# Mutations in a minibinder against the transcriptional regulator SarZ

The binder covered a largely helical surface of the bacterial HTH-type transcriptional regulator SarZ, where a proline lies beside a pair of positively charged lysines. The starting design, a minibinder of 94 residues, met this surface with its second and third helices.

Target sequence: MDQDYKTYMKLENQLCFKLYAASRMVTSTYTQFLKPLGLTYTQYIVFLVLWEKDGITVGQLCEKLYLDNGTITPIIKKMQSQGYLERVRSSNDDRIVIIYLTDEGKKLQEKVKDIPKLMNGCLELSDEKKVQLYDLLQDFLNSNDSKKNRRQL

Starting binder sequence: PSFEEAVERMEALRREIVQASAEGRRKELAAAKEELLDVIIELGDQYKDDPVLSEKIEDLFNFMLEVQAQRRPYDEEFTQQFLAHIAAIRAAKQ

The two are predicted to dock like this:
């Protein structure tokens, strides 16, 4: 009678769990395609940003990927050791690190060119539902974007 | 550095991480984690042409990243999982 919280606490009613489970399923599927190429999902999404535009700061990379510096820095160091990118400290501020792809990092895009199509085929949703899901997730990410505009006070 | 020297350094750094975490020494904890990840990266590069060993080294690297991303404590469970990764790396070296 006053135990409504037990209904809210059932796992099947937890939107956050559905997001967690979906995320793990998606990254597991990417791993199946990326592992033979020696890449992790997190390296792949770093590449997606850099293939669009390299020469960006580590801070910009963190913003685009919704990851913090403590997570991004080790990944970037590993990718540098693999010969895919270079880290260059800014001459004006030693704390700013700029990321450039090497020729090998640029060439790798061709080897993974089919992954977006393979992943789209693995998502068993209609095109309409994929668009709806994309829009909902984008709205969620936008509402949690802490980018600027809090300075007015 | 030899394989054994690198593995011994990783285990020493794991002990430093657990101790610094338990004692609330944040700067020392951050430094030990950074050095541990660097050692793992260097070992992986050293053995990049051995796919079995390289995979186990990468598993340890990803384990450390996941612990950090999930903000898991550096407790006995962390220690046991870390040591299991070390054992897998040693077995793959054989």
């Amino acid at each position: 009678m006053d135990q409504d919280y037990k209904t809210y606490m059932k796992l099947e009613n937890q939107l956050c769990f559905k997001l967690y489970a979906a995320s793990r399923m998606v990254t597991s599927t990417y791993t199946q395609f990326l592992k033979p190429l020696g890449l992790t999902y997190t390296q792949y999404i770093v590449f997606l940003v850099l293939w669009e535009k390299d020469g960006i700061t580590v801070g910009q990379l963190c913003e685009k990927l919704y990851l913090d510096n403590g997570t991004i820095t080790p990944i970037i160091k590993k990718m540098q050791s693999q010969g895919y990118l270079e880290r260059v400290r800014s001459s004006n501020d030693d704390r700013i690190v700029i990321i450039y792809l090497t020729d090998e990092g640029k060439k790798l895009q061709e080897k993974v060119k089919d992954i977006p199509k393979l992943m789209n085929g693995c998502l068993e949703l209609s095109d309409e539902k994929k668009v709806q899901l994309y829009d909902l997730l984008q709205d969620f990410l936008n509402s949690n974007d802490s980018k600027k505009n809090r300075r007015q006070l | 550095p030899s394989f054994e020297e690198a593995v011994e350094r990783m285990e020493a750094l794991r002990r430093e991480i657990v101790q610094a975490s338990a004692e609330g020494r944040r700067k020392e904890l951050a430094a030990a984690k950074e050095e541990l990840l660097d050692v793992i990266i260097e070992l992986g590069d050293q053995y990049k042409d051995d796919p079995v060993l390289s995979e186990k080294i990468e598993d340890l690297f990803n384990f450390m990243l996941e612990v950090q991303a999930q903000r898991r404590p550096y407790d006995e469970e962390f220690t046991q999982q870390f040591l299991a990764h070390i054992a897998a790396i040693r077995a793959a070296k054989q």

At the outset, binder L37, F61 and L65 surrounded target P74. Binder E34 and D38 formed salt bridges with target K77, binder E58 paired with target K78, and binder I41 lay against both lysines. Binder Q68 hydrogen-bonded to the backbone of target G70.

All structures, and all judgments that binding rose, fell or held steady, came from computation rather than measurement. Each candidate was made from, and compared with, the incumbent, the best design up to that point.

## L65Y

The L65Y candidate was a poorer predicted binder than the starting design and was not kept. Leucine on helix 3 had rested against target P74, whereas the tyrosine variant could not be placed reliably. Its larger ring may have been hard to accommodate there.

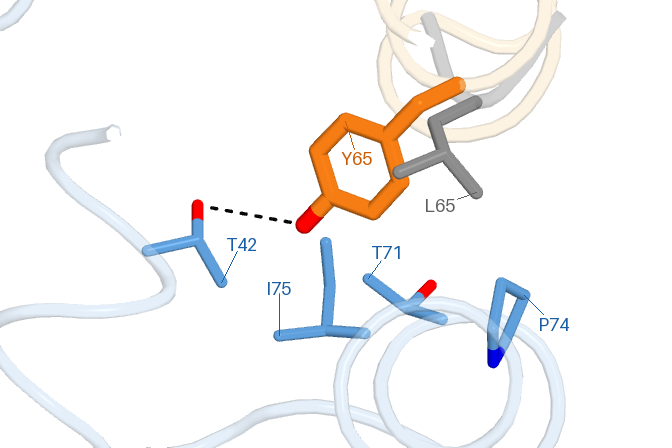
Binder mutation L65Y, with the old side chain in gray, the new one in orange, and target T42, T71, P74 and I75 in blue. Throughout, dashed lines are the polar contacts of just the one model drawn; the description keeps to bonds found in a majority of the models.

## E55R

With E55R, computed binding went down, and the starting design remained the incumbent. This helix 3 glutamate had only grazed target K35, and no dependable pose emerged for the variant. Putting a positive charge in place of a negative one near a lysine plausibly introduced repulsion.

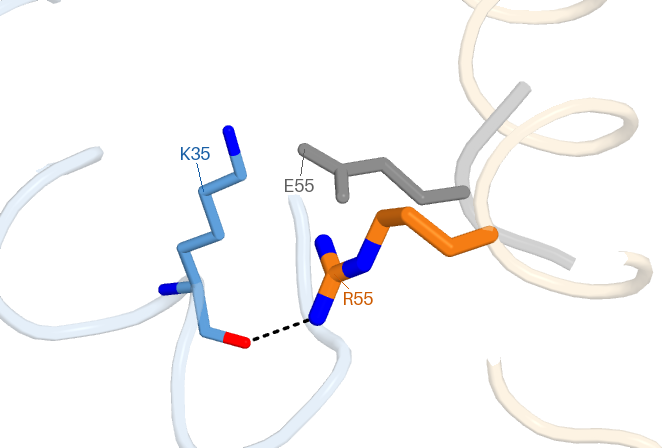
Binder mutation E55R beside target K35.

## Q68K

Q68K left the ranking about the same and was not adopted. On helix 3, glutamine's hydrogen bond to the backbone of target G70 gave way to a salt bridge with target D68 and packing against target G70 and T71. The two arrangements appeared to be of similar value.

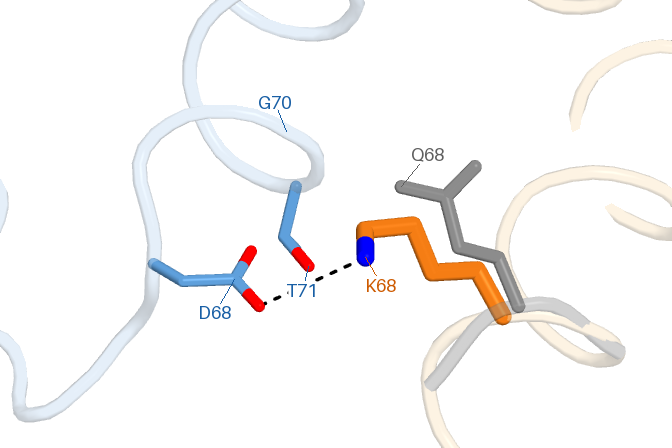
Binder mutation Q68K with target D68, G70 and T71.

## E58Y

The predicted effect of E58Y was negative, so glutamate stayed. From helix 3 it had both lain against target K78 and paired with its charge. Tyrosine cannot form that salt bridge, a likely cost, although the variant's pose was too uncertain to interpret.

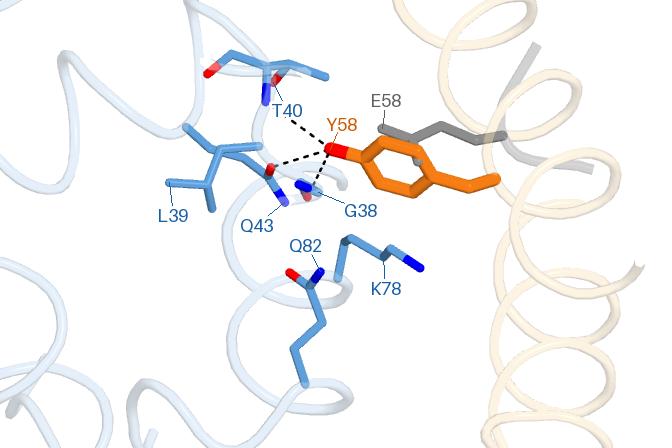
Binder mutation E58Y near target T40, Q43, K78 and Q82.

## L65A

L65A ranked worse than the incumbent and was set aside. No reliable binding arrangement was found for it. Alanine's single methyl group was probably too short to replace the leucine's contact with target P74.

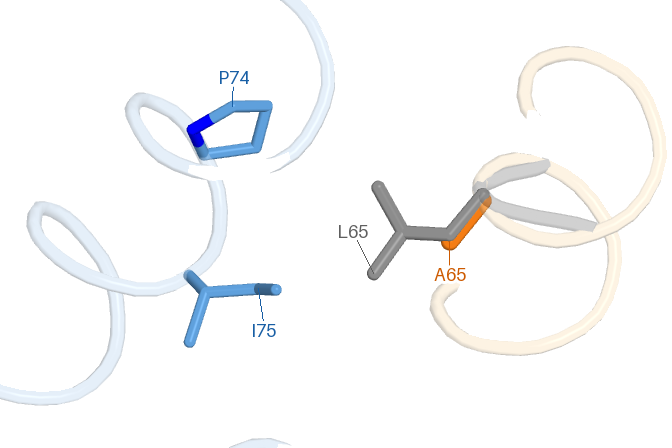
Binder mutation L65A, laid onto the earlier design's pose, with target P74 and I75.

## L65I

The L65I candidate was a far better predicted binder and became the incumbent. Isoleucine preserved the contact with target P74 and added one with target I75. Because leucine and isoleucine are equal in size and both nonpolar, the gain presumably came from shape, with branching nearer the backbone suiting this patch.

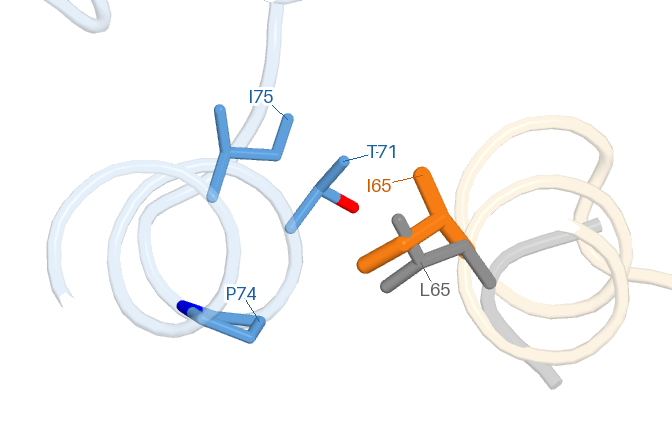
Binder mutation L65I with target T71, P74 and I75.

## D38W, I65Y and A69H

Together, D38W, I65Y and A69H sent computed binding sharply down, and none was retained. In the incumbent, binder D38 had paired with target K77, binder I65 had engaged target P74 and I75, and binder A69 had just reached target L67 and T71. The variant had no trustworthy pose. Loss of a charge pair and crowding by three rings were both possible, but their effects could not be separated.

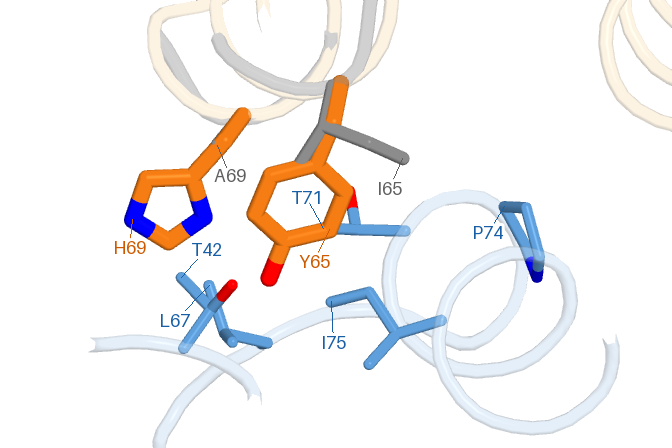
Binder mutations I65Y and A69H, laid onto the earlier design's pose, with target T42, L67, T71, P74 and I75.

## D38Q

D38Q was far inferior by the score and was discarded. The helix 2 aspartate had formed a salt bridge with target K77, which glutamine hardly contacted. A polar but neutral side chain was apparently no substitute for the negative charge.

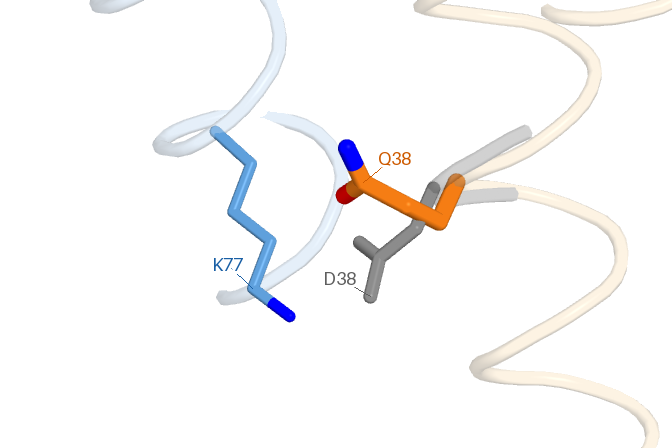
Binder mutation D38Q beside target K77.

## F61L

Computed binding fell steeply with F61L, leaving the incumbent in place. The phenylalanine on helix 3 had spanned target P74 and K78, but leucine reached only the lysine. Binder E58 also lost its packing against target K78, suggesting that the broad ring both covered the proline and supported neighboring contacts.

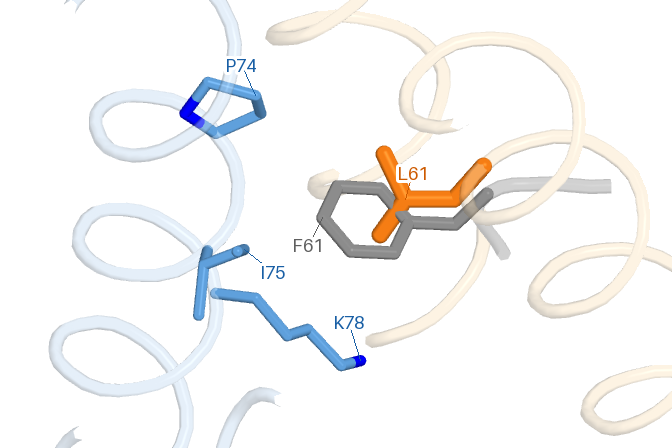
Binder mutation F61L with target P74, I75 and K78.

## I41A

I41A ranked far worse and was not carried forward. Isoleucine on helix 2 had nestled against target K77 and K78, while alanine made no persistent contact. Lysine has a long hydrocarbon stem beneath its charged tip, and covering those stems probably required a substantial nonpolar side chain.

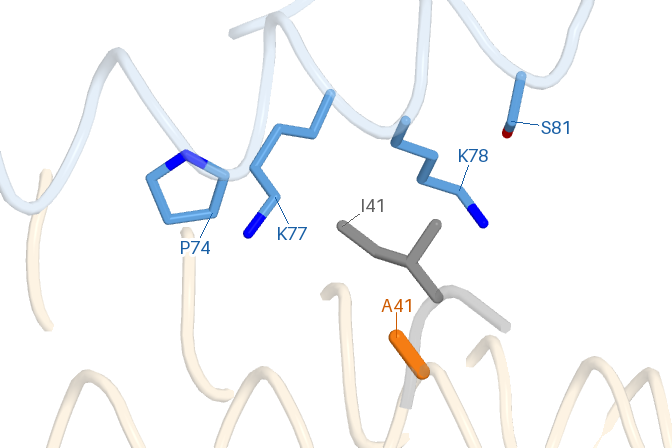
Binder mutation I41A with target P74, K77, K78 and S81.

## L37F

The predicted effect of L37F was positive, and it joined L65I in the new incumbent. Both the old and new side chains on helix 2 lay against target P74, so no new partner explained the gain. Aromatic rings often stack well on proline, which may have improved the existing contact.

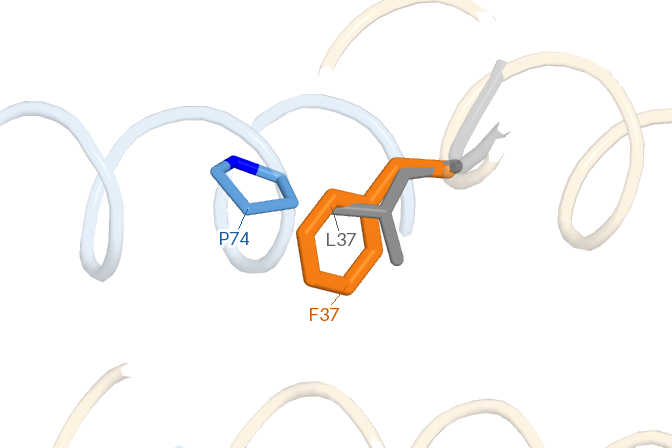
Binder mutation L37F beside target P74.

## I65H

I65H produced a much poorer predicted binder, and isoleucine was retained. Histidine kept the contact with target I75 but lost target P74. Binder F61 gained target I75, while binder Q68 lost the packing against target G70 and T71 that it had in the incumbent. The flat, polar ring seemed to fit poorly and to disturb its neighbors.

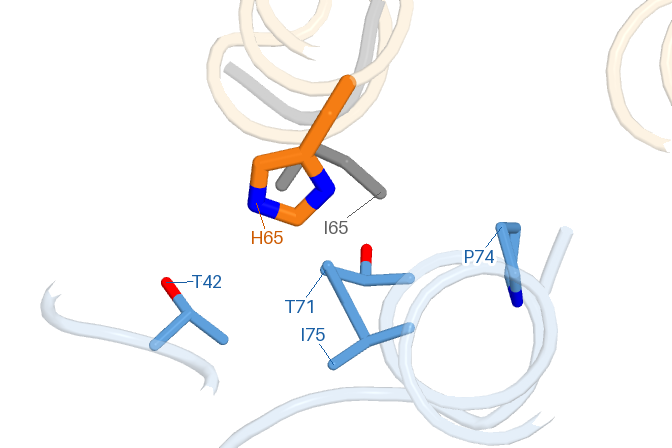
Binder mutation I65H with target T42, T71, P74 and I75.

## D38G

The D38G candidate ranked worse and was dropped. Glycine made no lasting contact with the target, so the salt bridge from this position to target K77 disappeared. As with glutamine, the missing charge was a likely cause, and glycine may also have loosened helix 2.

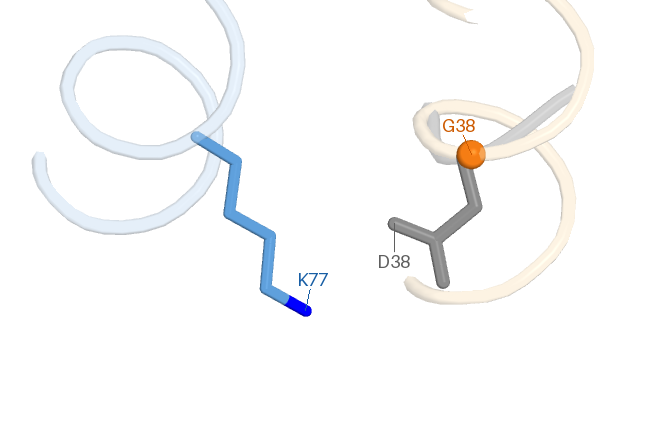
Binder mutation D38G beside target K77.

## R71H

Computed binding was essentially unchanged by R71H, and the incumbent stood. At this binder loop position, arginine and histidine alike only brushed target D68. Such a marginal contact presumably contributed little with either residue.

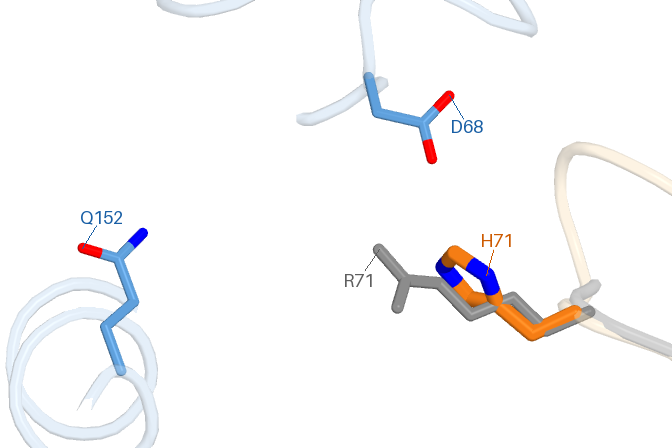
Binder mutation R71H with target D68 and Q152.

## E58D, A69I and A87G

The combination of E58D, A69I and A87G was superior by the score, and all three mutations entered the incumbent. Binder D58 preserved the salt bridge with target K78. Further along helix 3, I69 packed against target L67 and T71, which alanine had scarcely reached, although binder Q68 lost its packing on target G70. Position 87, on helix 4, had no stable target contact before or after. The added nonpolar contact at position 69 was a plausible source of the gain, but no candidate isolated it.

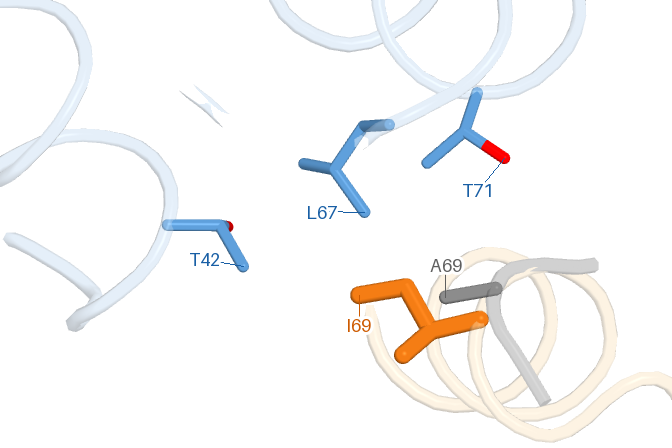
Binder mutation A69I with target T42, L67 and T71.

## I41L, N62Y and I65M

The candidate carrying I41L, N62Y and I65M ranked far worse and was rejected. Binder L41 still met target K77 and K78, and binder M65 added target T71 to the contacts with P74 and I75. Where binder N62 on helix 3 had skimmed target T40, tyrosine packed against target T40 and K78 and hydrogen-bonded to target Q43.

Elsewhere, salt bridges from binder E34 to target K77 and from binder E55 to target K35 were lost, and binder Q68 moved its hydrogen bond from target G70 to T71. The new contacts may have shifted the binder at the expense of established ones, though no single mutation could be blamed.

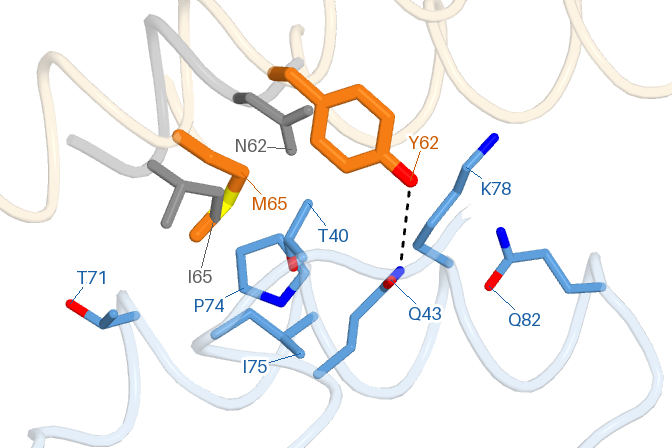
Binder mutations I65M and N62Y with target T40, Q43, T71, P74, I75 and K78.

## F37Y, D58M and I65E

Combining F37Y, D58M and I65E lowered computed binding, so the incumbent was kept. Binder Y37 stayed on target P74, while M58 replaced the salt bridge to target K78 with packing. Binder E65 left target P74, still touched I75, packed against T40 and hydrogen-bonded to T40 and Q43. Binder N62 also engaged those last two target residues.

Binder E55 lost its salt bridge to target K35, and binder Q68 traded its hydrogen bond to target G70 for packing. The added polar contacts apparently did not repay the combined losses.

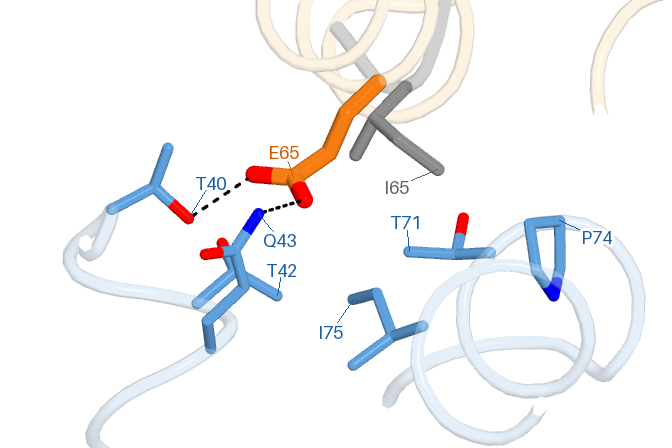
Binder mutation I65E with target T40, Q43, P74 and I75.

## E34R, D45N and I65Y

The predicted effect of E34R, D45N and I65Y together was strongly negative, and none was adopted. On helix 2, arginine at position 34 forfeited the salt bridge with target K77, while position 45 remained at the fringe of target S81. Binder Y65 lost target P74 but packed against target T42, T71 and I75 and hydrogen-bonded to the T71 backbone.

Binder F61 gained target I75, whereas binder E55 lost its pairing with target K35 and binder Q68 its packing on target T71. Both the charge reversal and the tyrosine could have contributed, the latter in keeping with L65Y.

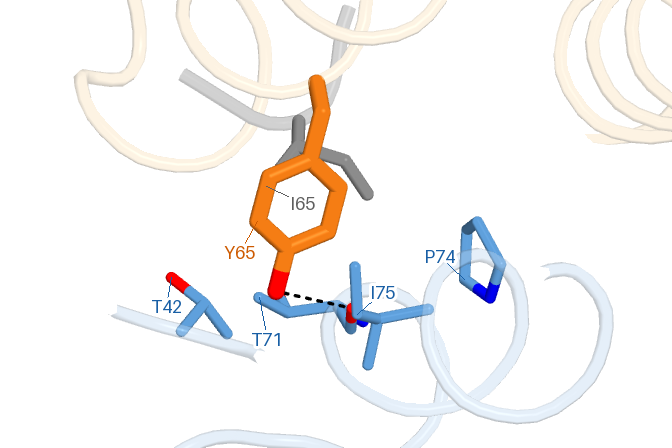
Binder mutation I65Y with target T42, T71, P74 and I75.

## The design carrying L37F, E58D, L65I, A69I and A87G

The best design overall combined these five mutations. It ranked far better than the starting design, and its interface was predicted with confidence.

Final binder sequence: PSFEEAVERMEALRREIVQASAEGRRKELAAAKEELFDVIIELGDQYKDDPVLSEKIDDLFNFMIEVQIQRRPYDEEFTQQFLAHIGAIRAAKQ

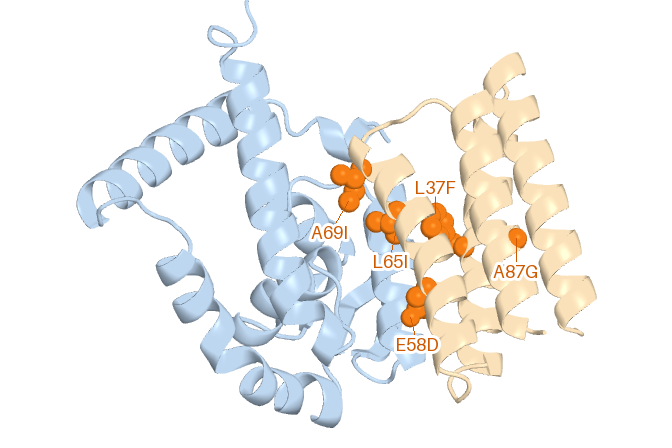
The whole final complex, with the target in pale blue, the binder in pale orange, and side chains that differ from the start as orange spheres.

## What the predictions favored against SarZ

The predictions favored a closely fitted nonpolar cluster around target P74 and I75, with phenylalanine at binder positions 37 and 61 and isoleucine at 65. Shape appeared critical at 65, where isoleucine far outranked leucine and single changes to alanine, tyrosine or histidine all ranked worse. Binder I41 covered target K77 and K78, and binder I69 extended the packing to target L67 and T71, although its benefit was never tested alone.

Around this cluster, the preferred design set acidic side chains against the target's lysines: binder E34 and D38 against K77, binder D58 against K78, and binder E55 against K35. Binder position 68 accepted glutamine or lysine, and position 71 arginine or histidine.

The predictions argued against removing or reversing those negative charges, shrinking binder I41 or F61, and placing a ring at position 65. Additional contacts near target T40 and Q43 did not raise computed binding in candidates that also gave up established salt bridges.